Shaping a nanobody against an SOS response-associated peptidase

A phenylalanine at the end of a short helix marks the site considered here, on an SOS response-associated peptidase family protein from Traorella. The binder was a nanobody of 112 residues. All structures and binding outcomes below were computed, and none was measured in an experiment.

The target sequence, possibly a single domain of the protein: MCGRFFIRLDDSEIARKIKESLKGTQSFEYATNEVFPSQKAIVLILKDDEIMADVKKWGISARSLLINARIETLQERITYKRILHHRCAIIANGFYEWNHKKKIYITKVNEPYIYFAGLYNENNEFVILTGESENQMKQIHSRTPIIMNYQGMIDYLHFKDMPSVDNENLHFKLCE

The starting nanobody: EVQLVESGGGLVQAGGSLRLSCVASGITIEDAILAWYRQPPGNERDWVATIYKERTKYADSVKGRFTVSRDNAKNTLYLQMNSLEPEDTATYYCWDQSRRIWGQGTLVTVSS

Computed backbone of the complex, before any changes:
Amino acid sequence: MCGRFFIRLDDSEIARKIKESLKGTQSFEYATNEVFPSQKAIVLILKDDEIMADVKKWGISARSLLINARIETLQERITYKRILHHRCAIIANGFYEWNHKKKIYITKVNEPYIYFAGLYNENNEFVILTGESENQMKQIHSRTPIIMNYQGMIDYLHFKDMPSVDNENLHFKLCE
Amino acid sequence: EVQLVESGGGLVQAGGSLRLSCVASGITIEDAILAWYRQPPGNERDWVATIYKERTKYADSVKGRFTVSRDNAKNTLYLQMNSLEPEDTATYYCWDQSRRIWGQGTLVTVSS
Repeated sequence: MCGRFFIRLDDSEIARKIKESLKGTQSFEYATNEVFPSQKAIVLILKDDEIMADVKKWGISARSLLINARIETLQERITYKRILHHRCAIIANGFYEWNHKKKIYITKVNEPYIYFAGLYNENNEFVILTGESENQMKQIHSRTPIIMNYQGMIDYLHFKDMPSVDNENLHFKLCE
Repeated sequence: EVQLVESGGGLVQAGGSLRLSCVASGITIEDAILAWYRQPPGNERDWVATIYKERTKYADSVKGRFTVSRDNAKNTLYLQMNSLEPEDTATYYCWDQSRRIWGQGTLVTVSS
């Protein structure tokens, strides 16, 4: 389960495009650095056949706050079935997991940004899609966010593909 | 259990037309995000078209020539392929994106 991620936009071309896209929105308030459930965060969405940045709240309000959706059962949960066509991507540098009460920061080697597959609802709330962990990630936690690179994010938002778990080339750093 | 079964493939001359069908069972296709992919001989699967709700999307290589549609009463997805070219030769697959379930494929061969 992904319950914490990190995002700080730098001066790269991708980051500049996202910052410029955000100027066109009515909301500029979003969490940076460590992002917690219930906070507003940068998401990427498809609008008028173009990928645009927006700000949405992490977590769908239900009986509890729903922050993740299991990719294996999306069609079985009415909350997610209704919004399968509302795709978003969540830009991050990495994410956190806890293993034996130790905080671990997880990144993709040589990828300054990664993108989580997500879904959003009509209330500007989103969830991060998760799958069963693979490779070294299994030793950290049983669930993983669905991680995409830039092209995978493009394909997902344009409905060209539905990504699966990608836990290749992960780097794990113990936090102090 | 969800099953997707393609049919309608065959041999056709360049410039011709074919209509592929994908019959679904175990789901209601009205609610699904469904796609056509194709795998040319010796190559990887390429995206062709997706239909979801009342919207459709097409790869640039087929835009204007192919039309994806569905018949909810027959629980069937279609791909109408017009102005076929030899480069369209491939095994065509139906795919439920959210469930990640593939059909078995139907071969289309376009002769010059």

Numbering runs sequentially along each chain, without an antibody scheme. Mutated positions always belong to the binder, and the residues they touch belong to the target. The site included the target's loop around Leu84 and His85, the stretch from Phe159 to Met162, and Gln75 on a nearby helix. Each mutant was built on the current lead, initially the starting design, and compared with it.

The first mutant changed tyrosine 52 to histidine in CDR2 and serine 98 to leucine in CDR3. Tyr52 had rested on Phe159, and Ser98 on Gln75 and Leu84. The pair was predicted to be tolerated, with no real gain, and was not kept. His52 moved to Leu84, while Leu98 touched Gln75 and Met162.

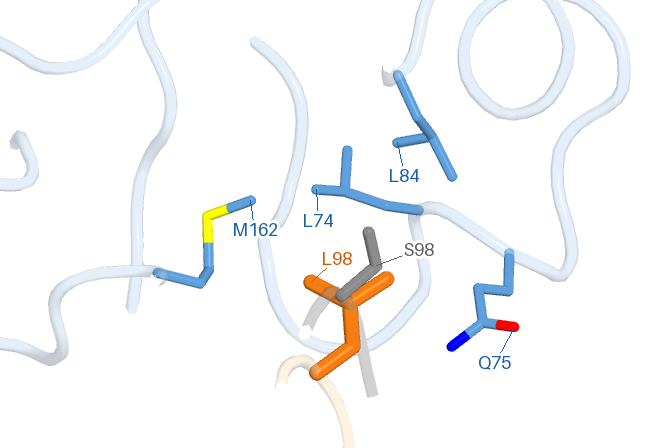
Serine 98 to leucine near Gln75, Leu84 and Met162, with the old side chain gray, the new one orange and target residues blue. Each close-up shows one of several predicted models, with close polar atoms joined by dashes; a bond that most other predictions lack is treated as absent in the text.

Serine 98 to leucine was next combined with isoleucine 29 to valine in CDR1 and arginine 55 to phenylalanine in CDR2, where neither old residue had a steady contact. This mutant was superior by the score and became the current lead. Leu98 again reached Met162, Val29 made no lasting contact, and Phe55 lay against His85. Since Leu98 had brought no gain in its earlier pairing, the new aromatic contact is a plausible, unproven contributor.

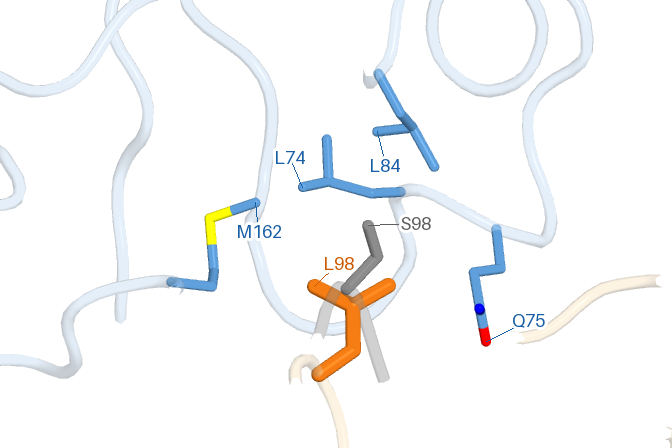
Serine 98 to leucine beside Leu74, Gln75, Leu84 and Met162.

Lysine 57 to alanine came with glutamine 97 to methionine. Lys57, in CDR2, had formed a salt bridge with Asp49, while Gln97, in CDR3, hydrogen-bonded to Arg87 and the backbone of Phe159 and Lys160. The prediction was severely damaging. Ala57 hardly reached the target, and Met97 lay against Asp161 and Met162 without the hydrogen bonds. Either polar loss could have been responsible.

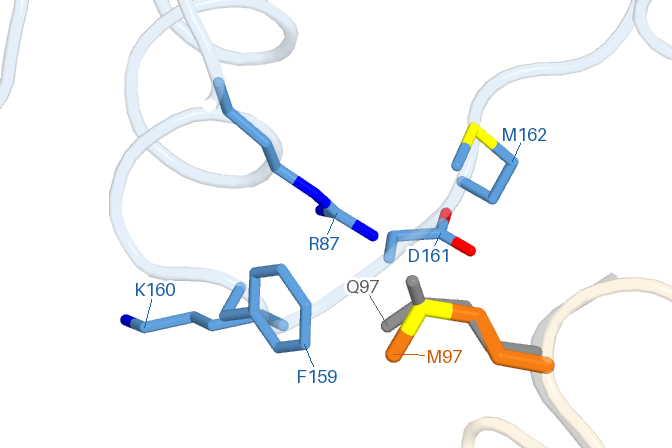
Glutamine 97 to methionine among Arg87 and residues Phe159 to Met162.

Tyrosine 52 to histidine returned alongside lysine 53 to leucine. Tyr52 had bonded to the Lys81 backbone and touched Leu84 and Phe159, while Lys53 sat near the like charge of Lys81. Predicted to be advantageous, both mutations entered the current lead. His52 kept those contacts, added Arg82 and hydrogen-bonded to His85, and Leu53 leaned on Arg82. Closer fit and relief of charge repulsion may both have helped.

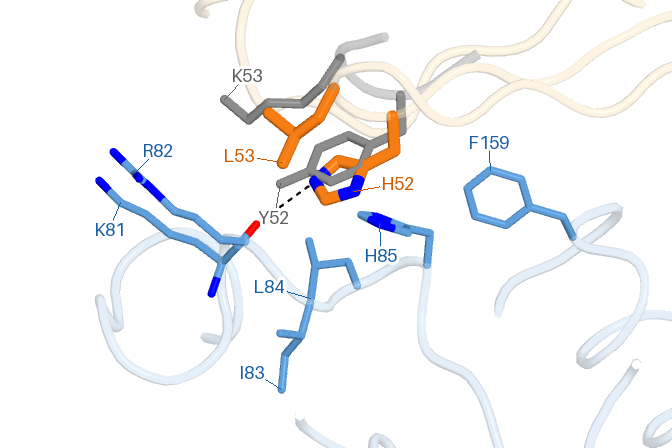
Tyrosine 52 to histidine and lysine 53 to leucine along Lys81 to His85.

Another mutant carried threonine 50 to tryptophan and arginine 99 to serine. Thr50, in CDR2, had hydrogen-bonded to the Phe159 backbone, and Arg99, in CDR3, to Gln75. It was far inferior by the score. Trp50 touched His85 and Phe159, but both bonds vanished, as did that between the binder's Gln97 and Lys160. The bulky ring may have disturbed the backbone pairing.

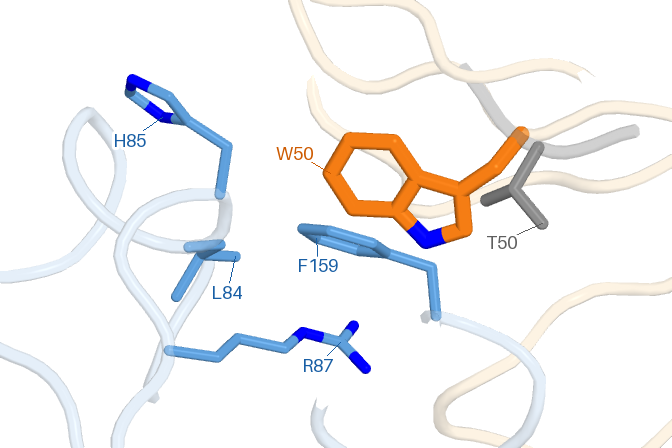
Threonine 50 to tryptophan near Leu84, His85, Arg87 and Phe159.

Phenylalanine 55 to serine and leucine 98 to serine replaced side chains that had covered His85 and Phe159, and Leu74, Gln75 and Met162, respectively. The combination was predicted to be damaging. Ser55 retained its neighbours, but Ser98 only grazed Gln75 and Met162. The small polar residues probably buried less nonpolar surface.

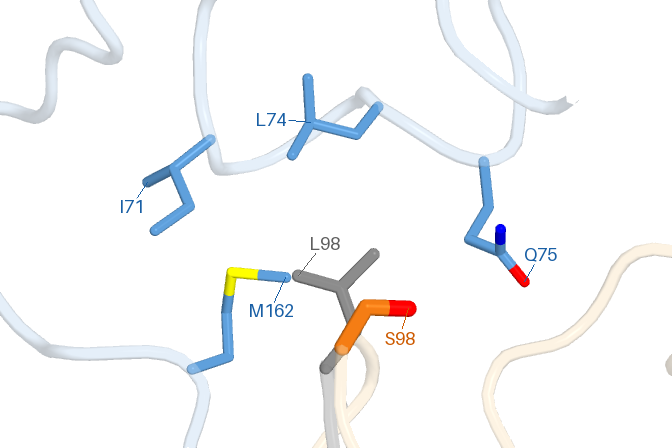
Leucine 98 to serine facing Leu74, Gln75 and Met162.

Isoleucine 33 to leucine, at a CDR1 position touching Leu84 and Phe159, was paired with glutamine 97 to asparagine, at the position bonded to Arg87 and the target backbone. By the score, this mutant was inferior. Leu33 touched only Leu84, and Asn97 held only Arg87. An amide one carbon shorter seemingly could not span both partners.

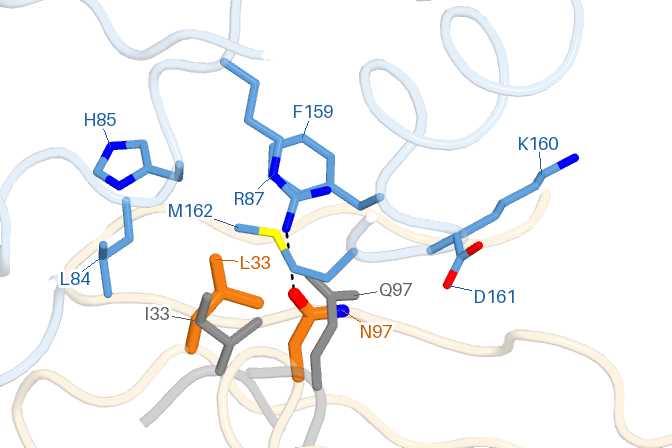
Glutamine 97 to asparagine and isoleucine 33 to leucine near Leu84, Arg87 and Phe159.

Histidine 52 to asparagine, glutamine 97 to tyrosine and arginine 100 to histidine were then made together. Besides the hydrogen bonds of His52 and Gln97, this involved Arg100 of CDR3, which paired with Asp161 and bonded to the Met162 backbone. The result was far inferior by the score. The model could not place the binder reliably, so no new contacts could be interpreted.

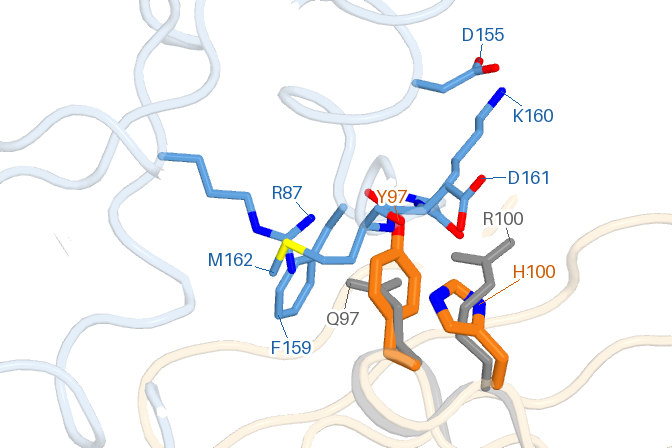
Glutamine 97 to tyrosine and arginine 100 to histidine near Arg87, Asp161 and Met162, with the mutant laid onto the earlier design's pose.

The next mutant combined histidine 52 to proline, leucine 98 to alanine and arginine 99 to isoleucine. His52 had fitted along the Lys81 to His85 loop, and the other two had met Gln75, with Leu98 also reaching Leu74 and Met162. Heavy damage was predicted. Pro52 kept only His85 and Phe159, Ala98 only Gln75, and Ile99 merely brushed Glu72. Thinning two contact patches at once probably explains it.

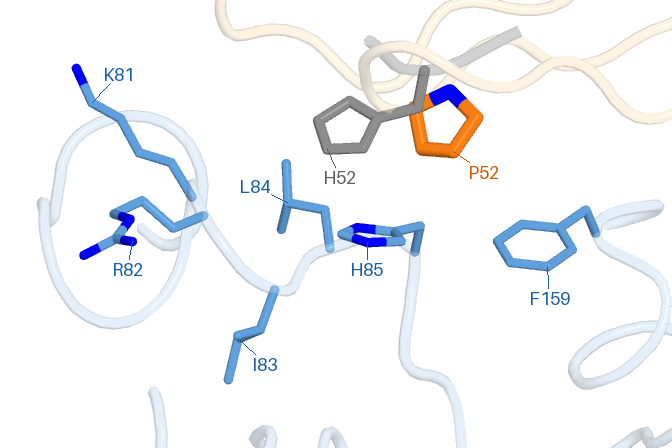
Histidine 52 to proline beside Lys81 to His85 and Phe159.

In CDR1, aspartate 31 to serine and alanine 32 to phenylalanine altered residues that had just skimmed Gln75 and, for Asp31, Lys81. These were predicted to be tolerated, and the current lead stayed. Phe32 settled against Gln75, Ser31 remained peripheral, and the binder's Arg99 lost its bond to Gln75. Gain and loss may have cancelled.

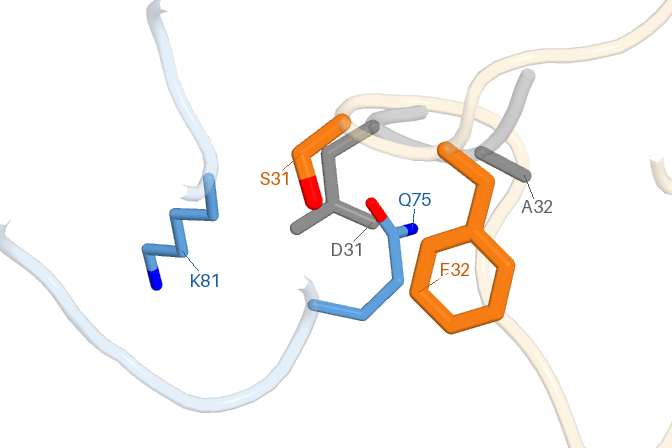
Aspartate 31 to serine and alanine 32 to phenylalanine near Gln75 and Lys81.

Isoleucine 51 to glycine accompanied histidine 52 to threonine. Ile51 had scarcely met Phe159, whereas His52 bonded to Lys81 and His85. The score placed this mutant far below the current lead. Gly51 had no stable contact and Thr52 touched only Phe159. Threonine was probably too short for the target loop, and glycine may have loosened CDR2.

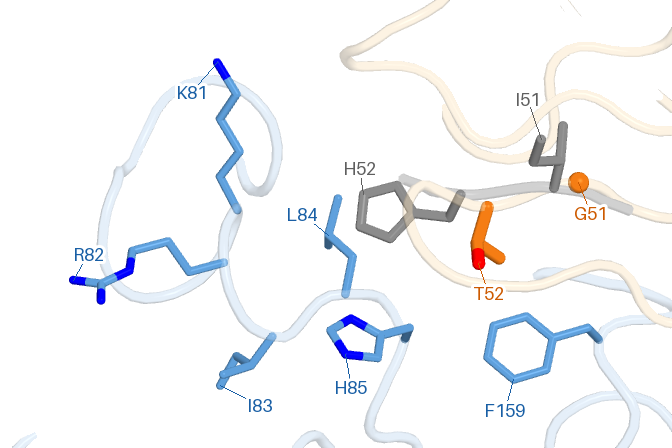
Histidine 52 to threonine and isoleucine 51 to glycine near Lys81 to His85 and Phe159.

Isoleucine 33 to aspartate and phenylalanine 55 to isoleucine changed two neighbours of Phe159, which also touched Leu84 and His85, respectively. They were predicted to be very damaging, and no dependable binding arrangement emerged. A carboxylate would be costly to bury against leucine and phenylalanine, although the change at 55 may have shared the blame.

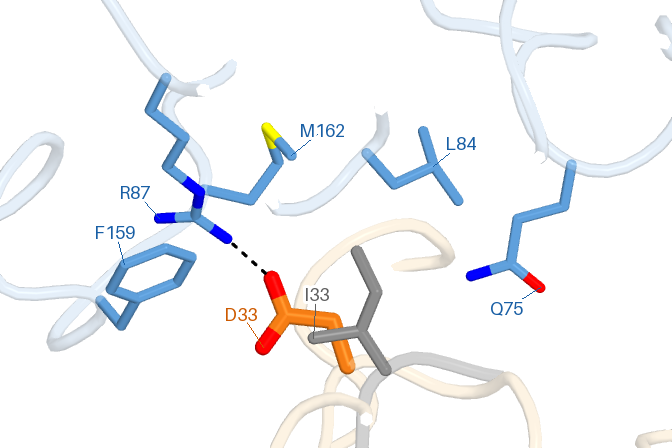
Isoleucine 33 to aspartate near Leu84, Arg87 and Phe159.

Phenylalanine 55 to isoleucine was also tried with alanine 32 to leucine and lysine 57 to isoleucine. The old residues had covered His85 and Phe159, grazed Gln75, and paired with Asp49, in that order. This mutant was greatly inferior by the score. Leu32 stayed marginal, Ile55 lost Phe159, Ile57 lost the salt bridge, and the binder's His52 gave up both hydrogen bonds. CDR2 appeared to sit less well as a whole.

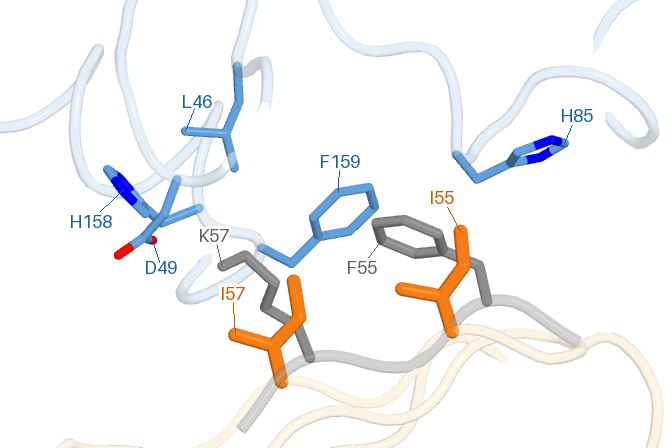
Lysine 57 to isoleucine and phenylalanine 55 to isoleucine near Asp49, His85 and Phe159.

Isoleucine 51 to tyrosine, lysine 57 to leucine and leucine 98 to isoleucine came next. Ile51 had been peripheral, Lys57 paired with Asp49, and Leu98 touched Leu74, Gln75 and Met162. The set was predicted to be damaging. Tyr51 added nothing evident, Leu57 lay on His158 and Phe159, and Ile98 missed Leu74. Nonpolar contact at 57 apparently did not repay the losses.

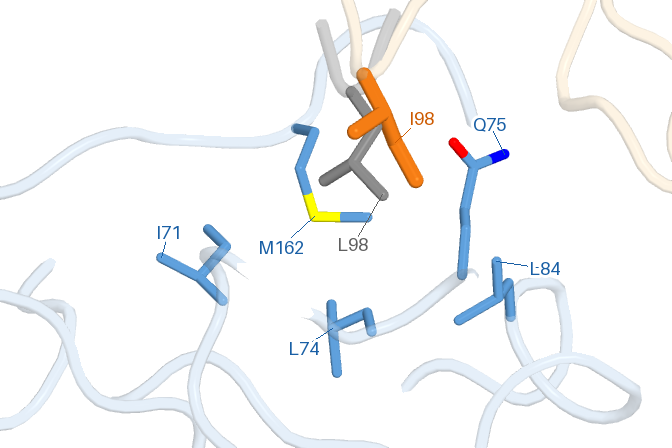
Leucine 98 to isoleucine beside Leu74, Gln75 and Met162.

Leucine 53 to serine and arginine 99 to asparagine shortened the residues that had met Arg82 and Gln75. The mutant proved inferior by the score. Ser53 only brushed His85, and Asn99 only brushed Gln75. Lost packing on Arg82 is one possible cause, but the mutations were not separated.

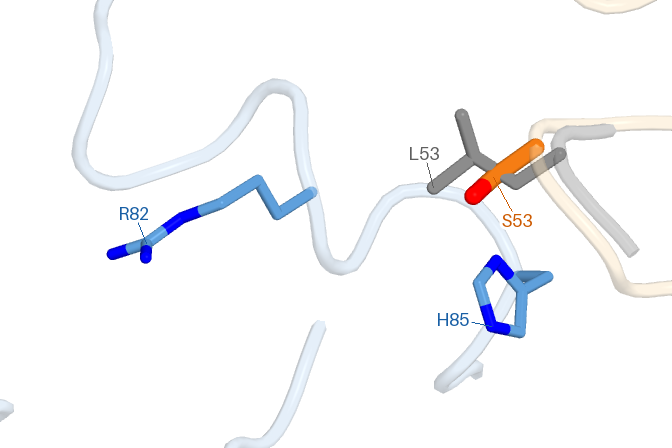
Leucine 53 to serine near Arg82 and His85.

Threonine 50 to tryptophan was then joined by glutamine 97 to aspartate. Both old residues had hydrogen-bonded to the Phe159 backbone. Severe damage was predicted, with no trustworthy placement of the binder. Aspartate might attract Arg87, but it cannot donate hydrogen bonds and would lie near the target's Asp161. Trp50 was an equally plausible cause.

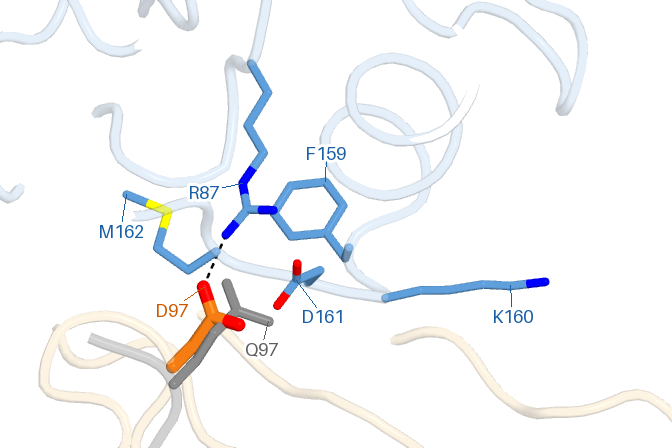
Glutamine 97 to aspartate among Arg87 and residues Phe159 to Met162.

Histidine 52 to isoleucine and phenylalanine 55 to tyrosine changed two residues that had shared His85 and Phe159. The score was essentially unchanged, and neither was adopted. Ile52 lost the histidine's hydrogen bonds but touched Leu84, His85 and Phe159, while Tyr55 kept the old ring's contacts. Good packing could apparently substitute for those bonds.

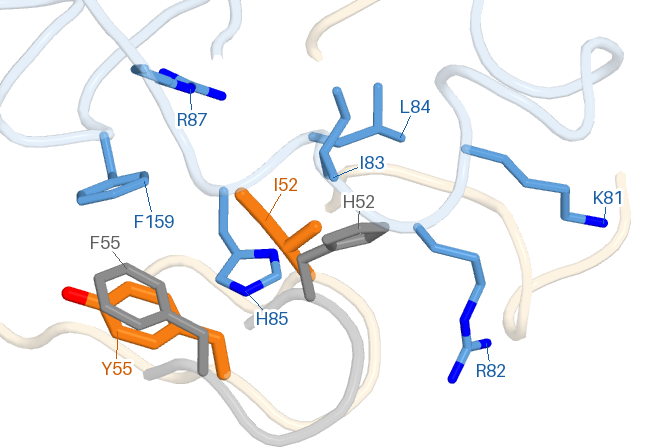
Histidine 52 to isoleucine and phenylalanine 55 to tyrosine near Leu84, His85 and Phe159.

Isoleucine 33 to leucine reappeared with arginine 99 to lysine. Ile33 had touched Leu84 and Phe159, and Arg99 had bonded to Gln75. This mutant was superior by the score and became the current lead. Leu33 touched Leu84, Lys99 hardly met Gln75, and the binder's Leu98 gained Leu84. The contacts do not clearly explain the gain, but it suggests that Asn97 caused the earlier setback with Leu33.

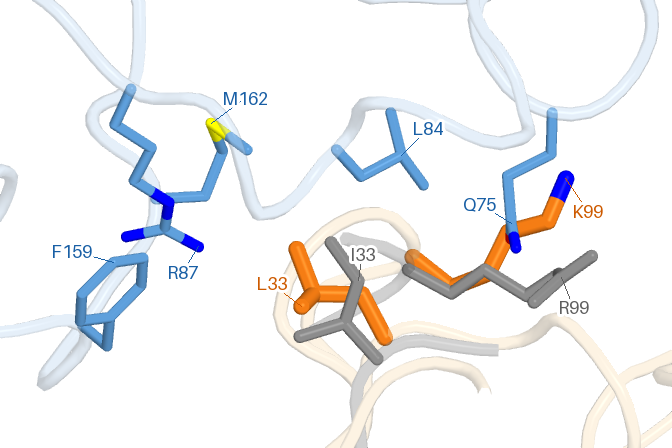
Isoleucine 33 to leucine and arginine 99 to lysine near Gln75, Leu84 and Phe159.

That mutant was the best overall, far superior to the start by the score and with a confidently predicted interface. It carried Val29, Leu33, His52, Leu53, Phe55, Leu98 and Lys99.

Its sequence: EVQLVESGGGLVQAGGSLRLSCVASGITVEDALLAWYRQPPGNERDWVATIHLEFTKYADSVKGRFTVSRDNAKNTLYLQMNSLEPEDTATYYCWDQLKRIWGQGTLVTVSS

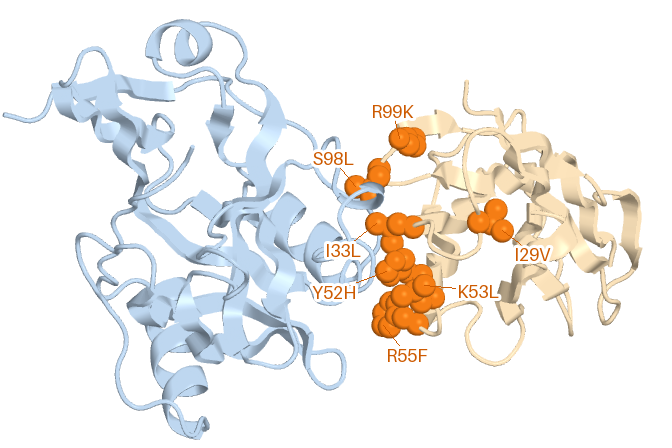
The final complex, with the target pale blue, the binder pale orange and the side chains that differ from the start as orange spheres.

The predictions favor a binder that hydrogen-bonds to the target backbone from Phe159 to Met162, using Thr50, Gln97, Arg100 and framework Tyr37. Glutamine suited position 97 because it also reached the target's Arg87, and every mutant replacing it fared worse. Positive side chains at 57 and 100 matched the target's Asp49 and Asp161.

Around these polar anchors, the predictions favor leucines at binder positions 33, 53 and 98, covering the target's Leu84, Arg82 and Met162, and an aromatic ring at 55 against His85 and Phe159. Position 52 accepted histidine or, alongside Tyr55, isoleucine, while 31 and 32 seemed permissive. Because mutations always came in groups, the warnings are inferences: avoid tryptophan at 50, a negative charge at 33 or 97, loss of the lysine at 57, and small side chains at 52, 53, 55 and 98.